Designing a small binder against a DUF1905 domain

A protein surface that mixes nonpolar patches with basic side chains poses a double problem. A binder must cover the greasy parts closely enough to exclude water, while leaving the charged groups either solvated or suitably paired. The site on this target, a DUF1905 domain-containing protein, was of that kind, built from strands, glycine-rich loops and a short stretch of helix.

Target sequence: MKKYKFKAKIQQAIVGEGGAYILFPYDVEEEFGTRGRVPVNVTFDGVPYKGSLVKYGQPQHMLGILKAIREQIGKGSGDTIDVVVWRDEEERKVEIPAAFKKLLKSEGLLAGFEKLSFTHRKEYVRWIEEAKKEETRQNRVAKAIAMLRKGVKTPR

Starting binder sequence: NLDLEGLEIDVYLFETKKAIYIFIHEKNEKINLLTIFELKDGKLKLLNIVKVSDDEEVEDVMEFIIMMLEEAGGEEGDFYKV

The predicted pose of the binder on its target:
Amino acid sequence: MKKYKFKAKIQQAIVGEGGAYILFPYDVEEEFGTRGRVPVNVTFDGVPYKGSLVKYGQPQHMLGILKAIREQIGKGSGDTIDVVVWRDEEERKVEIPAAFKKLLKSEGLLAGFEKLSFTHRKEYVRWIEEAKKEETRQNRVAKAIAMLRKGVKTPR
Amino acid sequence: NLDLEGLEIDVYLFETKKAIYIFIHEKNEKINLLTIFELKDGKLKLLNIVKVSDDEEVEDVMEFIIMMLEEAGGEEGDFYKV
């Protein structure tokens, strides 16, 4: 398993007020065989993190750095960090509530739901789980099933 | 603009307490672009225009931006297709 060791300067994200990232200095297509997202394991100054290399308008792929990690290493935008990156062979997971998963299976929709992007799966599950009352949650589960039958990728 | 024939447009929103992020995916046989705006305090700001190769890359870019906003900014938001 190849590990990529380099120093990087923390950059201020152009989205949101608190986001930060670094640039991955290697050619992702050459190293990983894809132009798209690459799931990676990372250490920032030795602190472990799981993230993704993503291309976002620049020649180099970008890697986000969580606020909690920046606080743990005591560094921010403009600071230099030691980075180690290697490919993460595990897929990102969205934990599906048991009641929702049971209905997805009985309706024949589980395979289709699992083919949705991480973001779309997360939005369905979050929408269901943020319900404060059980009646509201059950209503949202029923609505999610109906939307998924119609091929709707997001509950809103 | 000679490249508008057959143009498909999908619009997605990510709403946080502080801002709305607008993703506009435009594609036809000749172009495939994702344009990203921030709407904050009544002001619209262009963040980026990204050339993408397919729908999967569009989703990857949107997931990255949302992850950056939620994890780095500490606030959750709601994602919508318009």

All structures and binding effects described here were estimated by computation, and only experiments could confirm them.

The 82-residue binder met the target mainly through its helix and an adjacent strand. Each trial altered the working design, which was replaced only when predicted binding became stronger.

Trial 1 combined E63P, M68R and A72G in the binder's helix, and predicted binding was weaker. E63 had formed a salt bridge with target R92 and rested against F118, while M68 had covered target G19 and A20, and A72 had touched G19. The variant could not be placed reliably on the target. Proline and glycine both tend to destabilize helices, and arginine brought charge to a nonpolar contact, so any of the three could have contributed.

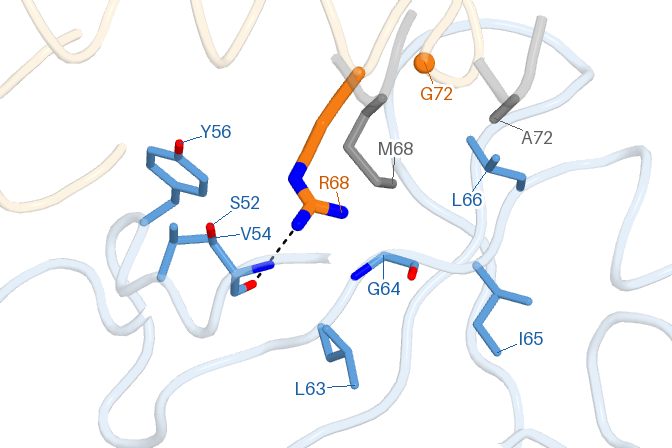
M68R and A72G near target V54, Y56, G64 and L66, with old side chains in gray, new ones in orange and target residues in blue. The close-ups each come from a single predicted structure, whose polar contacts are dashed; the text counts only contacts that most of the models share.

Trial 2, with D60V, M68F and E71Y, also weakened predicted binding. Valine could not keep the salt bridge between binder D60 and target R37. The other substitutions put rings where M68 had met target G19 and A20 and where E71 had met L66. No dependable arrangement emerged, and the loss could not be traced to one substitution.

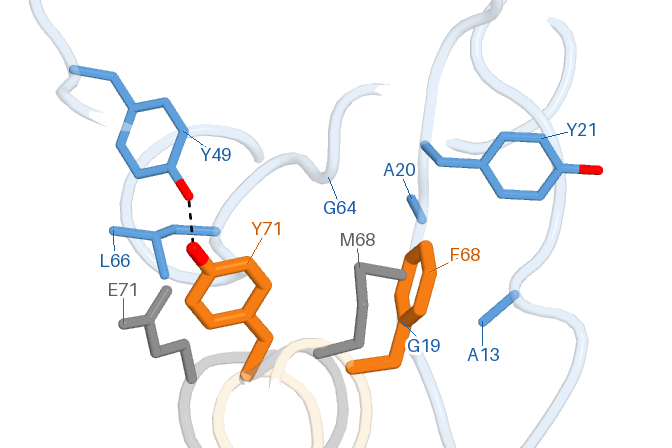
M68F and E71Y beside target A13, G19, A20 and L66.

In trial 3, D60E left predicted binding about the same. The longer acid still lay against target R37, but exchanged the salt bridge for a hydrogen bond to that residue's backbone. Binder A72 also lost contact with target G19. The starting design remained the working design.

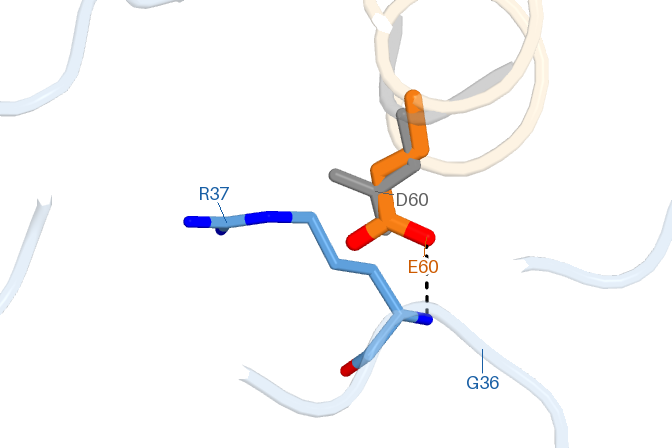
D60E next to target G36 and R37.

Trial 4 introduced N48D on the binder's fourth strand, and predicted binding was stronger. Asparagine had simply rested on target Y56, whereas aspartate hydrogen-bonded to it and touched I14. A carboxylate is a good acceptor for a tyrosine hydroxyl, which plausibly explains the gain.

The binder also shifted. Its E57 now met target K55 and hydrogen-bonded to the backbone of G57, and its F64 reached Y21. Binder I36 drew away from target Y56, and the salt bridges from binder K40 and E63 to target E17 and R92 disappeared. N48D entered the working design.

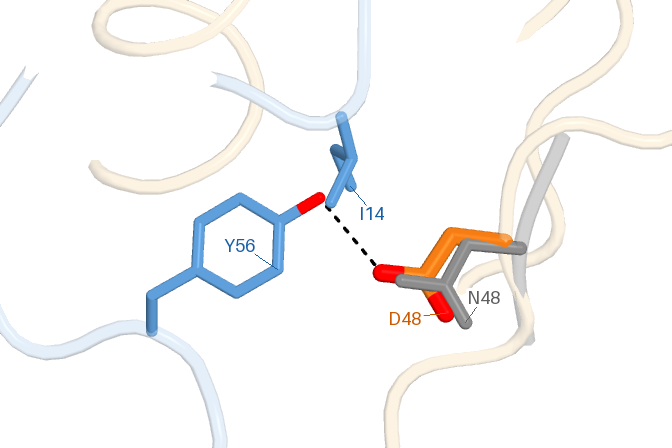
N48D with target I14 and Y56, the old binder laid onto the new pose.

Predicted binding was essentially unchanged by E59Y in trial 5. This helix position had paired with target K153 at the start, but in the working design it had no consistent partner. Tyrosine found none either, although the binder moved, and it was not kept.

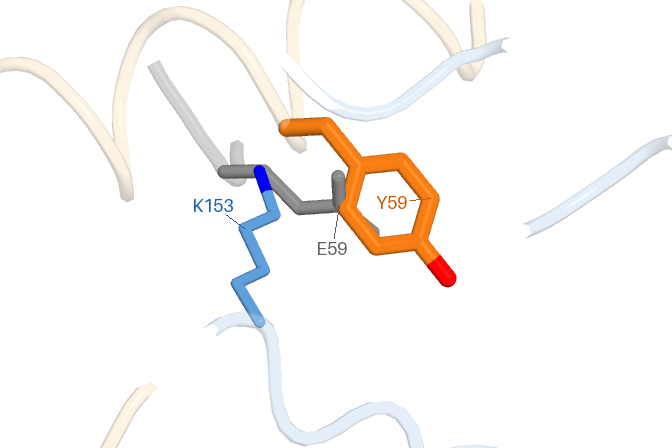
E59Y shown with target K153.

Trial 6 brought together L47I, S53N and E76M, giving weaker predicted binding. On the binder's strand, isoleucine kept the contact of L47 with target V15 and added I14. In the loops, N53 only grazed target R35 and K55, much as serine had grazed K55, and M76 brushed R126 where glutamate had no regular partner. Binder A72 lost target G16, but other contacts formed, including a salt bridge from binder E71 to target R92. The contacts did not account for the decline.

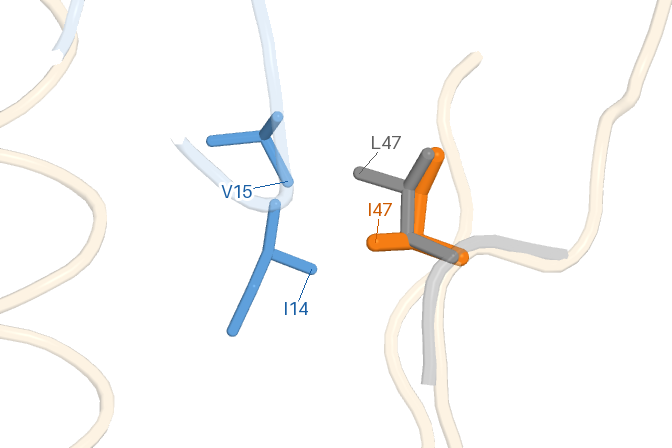
L47I beside target I14 and V15, the old binder laid onto the new pose.

In trial 7, L47A and F64I made predicted binding much weaker. Binder L47 had covered target V15, and F64 had extended from the helix to target Y21, Y56 and M62. The variant had no convincing bound position. Both substitutions shrank nonpolar side chains, probably leaving these surfaces poorly covered, though their separate effects were unknown.

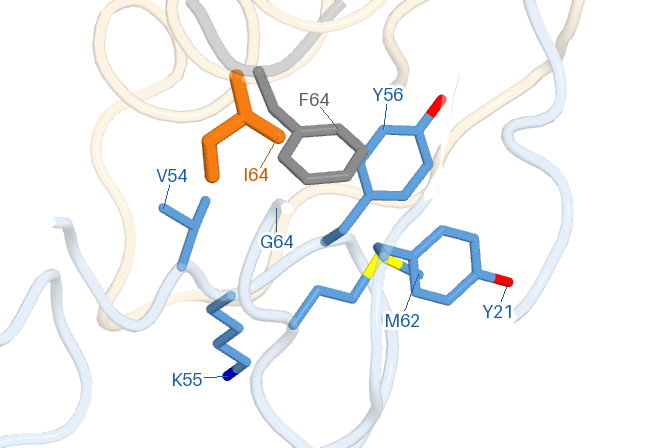
F64I among target Y21, V54, Y56 and M62, the variant laid onto the earlier design's pose.

Trial 8 made the single substitution I36E, and predicted binding was again far weaker. Binder I36, on the third strand, had only skimmed target Y56, yet with glutamate there no reliable complex was found. So small a contact hardly explained the loss. The isoleucine may have supported the binder's own fold, or a charge may have been costly in these nonpolar surroundings.

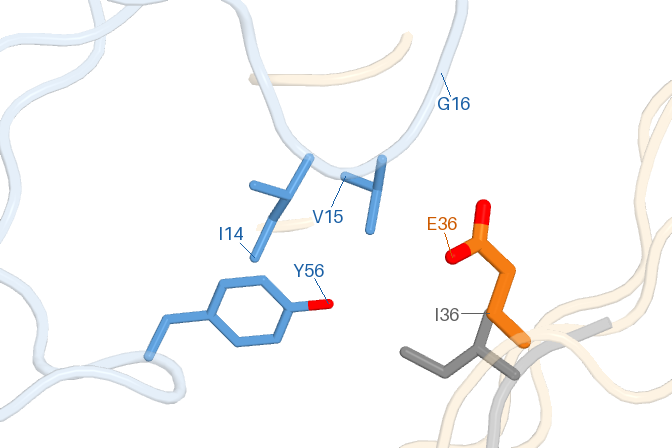
I36E near target I14, V15, G16 and Y56.

D60A, E63T and G77S weakened predicted binding in trial 9. Binder A60 kept the aspartate's contact with target R37 and added V54. T63 brushed target R37 where glutamate had lacked a steady partner, and loop position 77 stayed unengaged. However, the binder shifted, separating its D48 from target I14 and its E57 from K55 and G57. Losing these contacts, all gained in trial 4, may have outweighed the new packing.

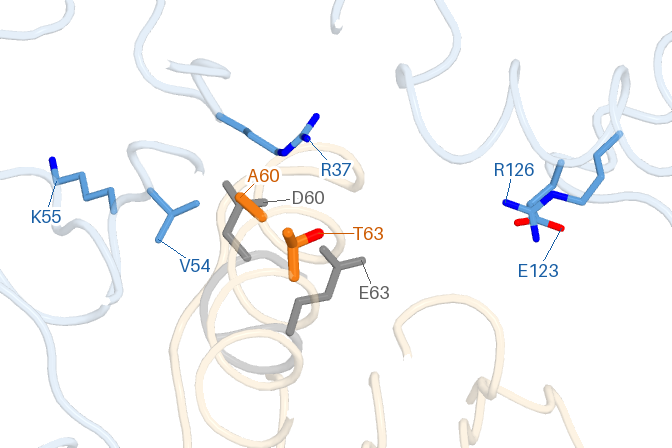
D60A and E63T with target R37, V54 and K55.

Trial 10 tested G77R, with no appreciable change in predicted binding. Glycine had made no lasting contact from this binder loop, and arginine only brushed target E123 and R126, an acid and a base whose effects may have offset each other. Binder F64 gained target V54, but the working design stayed as it was.

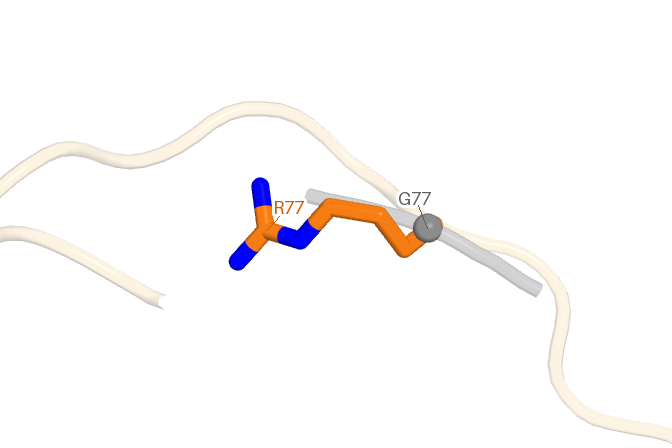
G77R, the old binder laid onto the new pose, with no target residue close enough to be drawn.

With F64T, M68L and E71P in trial 11, predicted binding became much weaker. These helix positions had covered, respectively, target Y21, Y56 and M62; A13, G19 and A20; and L66. No trustworthy placement remained. Threonine offers far less nonpolar surface than phenylalanine, and proline interrupts helical hydrogen bonding. As in trial 7, removal of the F64 ring accompanied a large loss, but it was not tested alone.

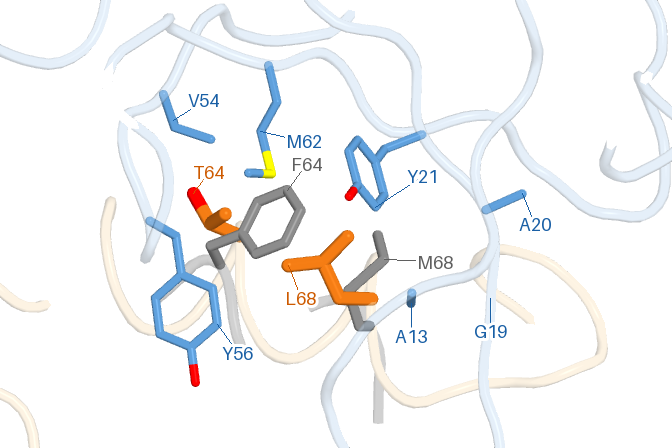
M68L and F64T facing target A13, A20, Y21, Y56 and M62.

Trial 12 paired A19P with E71D, and predicted binding grew stronger. Binder loop position 19 had no steady target contact before or after. At position 71, glutamate had only leaned on target L66. Aspartate kept that contact, touched K67, hydrogen-bonded to its backbone and formed a salt bridge with R70. As the binder shifted, its F64 gained target V54 and its A72 lost G16.

The shorter acid seemed well placed for the start of this target helix, where backbone NH groups typically lack partners. Proline might also have helped by stiffening the binder's loop. Both substitutions were carried forward.

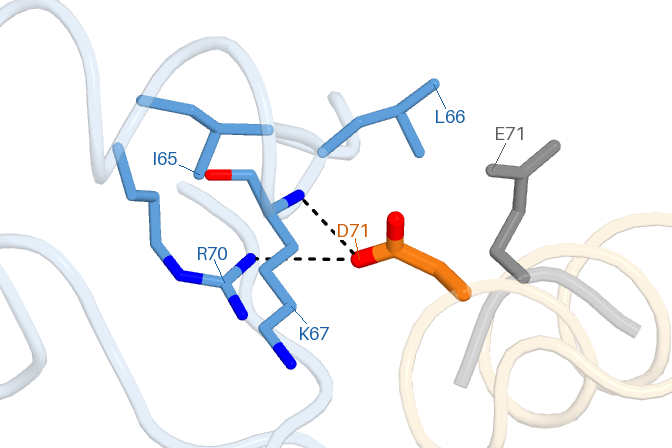
E71D beside target I65, L66, K67 and R70.

In trial 13, M68I made little difference to predicted binding. Methionine had nestled against target A13, G19 and A20, whereas isoleucine touched these, V15 and G16 only lightly. Binder E57 gained a salt bridge with target K55, while F64 lost Y21. These changes may have balanced, and methionine stayed.

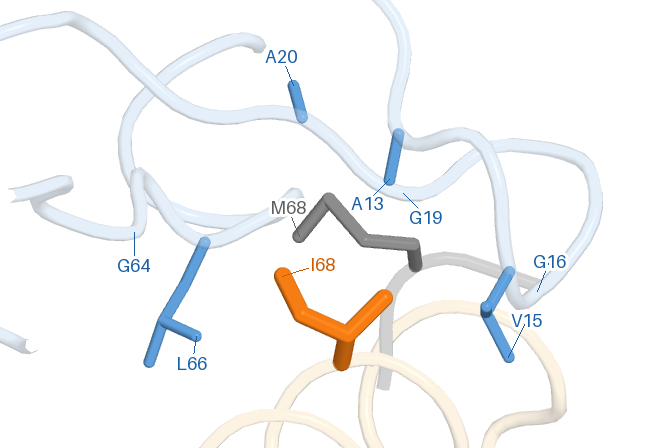
M68I over target A13, V15, G16, G19 and A20.

L69I, in trial 14, likewise left predicted binding about level. Leucine had reached from the binder's helix to target V15 and G16, and its isomer retained only V15. The glycine contact apparently mattered little, and the working design was unchanged.

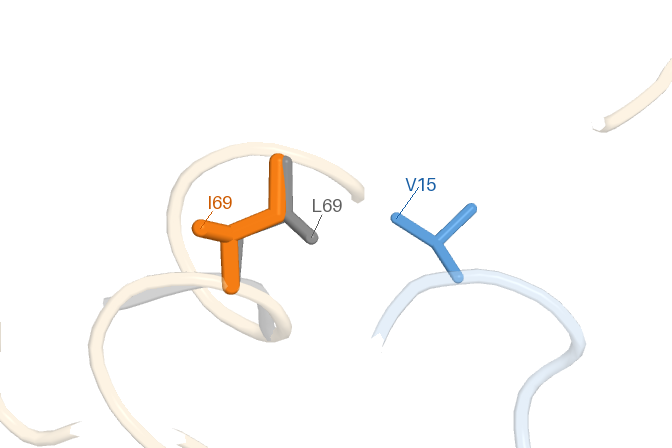
L69I against target V15, the old binder laid onto the new pose.

Trial 15 introduced M68V, and predicted binding was weaker. Valine held on to target A13 but lost G19 and A20. Since isoleucine, one carbon larger, had been tolerated, valine was probably too short. Glycine and alanine project very little, so the binder must supply the reach to cover them.

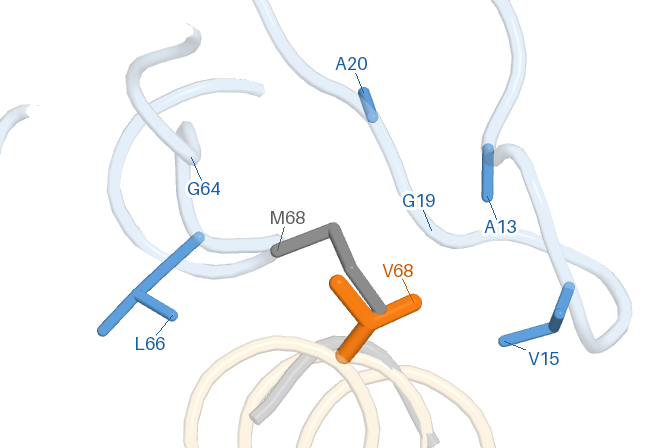
M68V with target A13, G19 and A20.

Trial 16 combined S53D, M68F and L69I, producing stronger predicted binding. Where the binder's loop serine had grazed target K55, aspartate formed a salt bridge. F68 kept methionine's contacts with target A13, G19 and A20 and added V15 and G64, while I69 again kept V15 and gave up G16. The binder shifted, its E57 also pairing with target K55. Its A72 traded target G18 for G16, and its F64 lost Y21.

Because L69I alone had been neutral, the new charge pair and the broad ring were the likelier contributors, though neither was isolated. M68F had also appeared in the weaker variant of trial 2, a reminder that a combination's outcome need not describe each member. All three substitutions were kept.

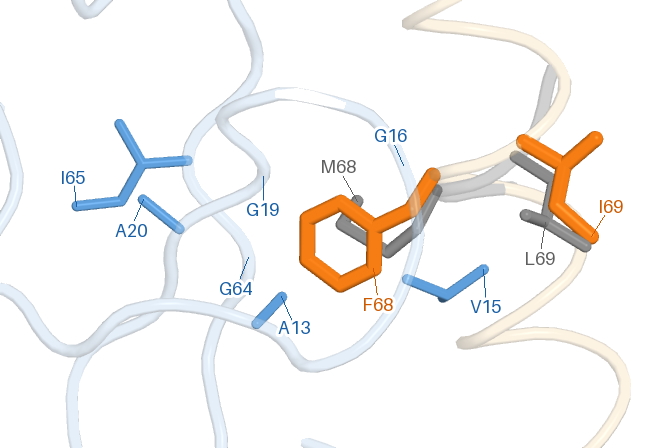
M68F and L69I with target A13, V15, G19, A20 and G64, the old binder laid onto the new pose.

This was the best design overall, carrying A19P, N48D, S53D, M68F, L69I and E71D. Its interface was modelled with confidence, and its predicted binding was far stronger than at the start.

Final binder sequence: NLDLEGLEIDVYLFETKKPIYIFIHEKNEKINLLTIFELKDGKLKLLDIVKVDDDEEVEDVMEFIIMFIEDAGGEEGDFYKV

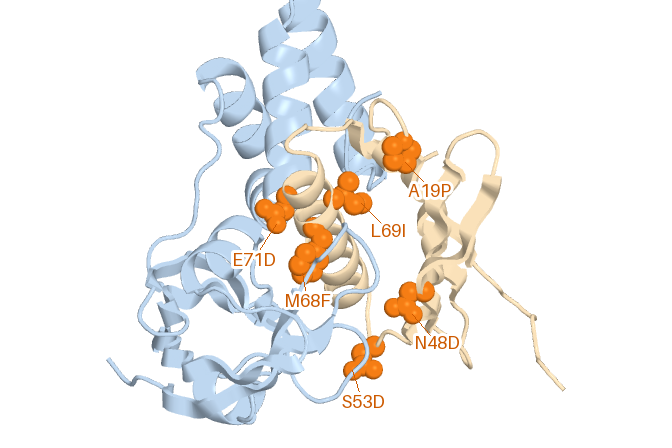
The whole final complex, with the target pale blue, the binder pale orange and side chains that differ from the start as orange spheres.

The predictions favored a nonpolar center with large side chains. Binder F64 covered target V54, Y56, M62 and G64, and F68 spread across the small residues around A20. Aliphatic binder residues completed the patch, with L47, I65 and I69 on target V15, and V50 and V61 on Y56.

Around that center, the predictions favored acids with specific partners: binder D48 at target Y56, D53 and E57 at K55, D60 at the backbone of R37, and D71 at the backbone of K67. Its salt bridge to target R70 did not persist in the final model. Larger side chains at binder positions 59 and 77 brought no benefit. The predictions argued against glutamate at binder position 36 and valine at 68 and, less directly, against shrinking L47 or F64 or placing proline within the binding helix.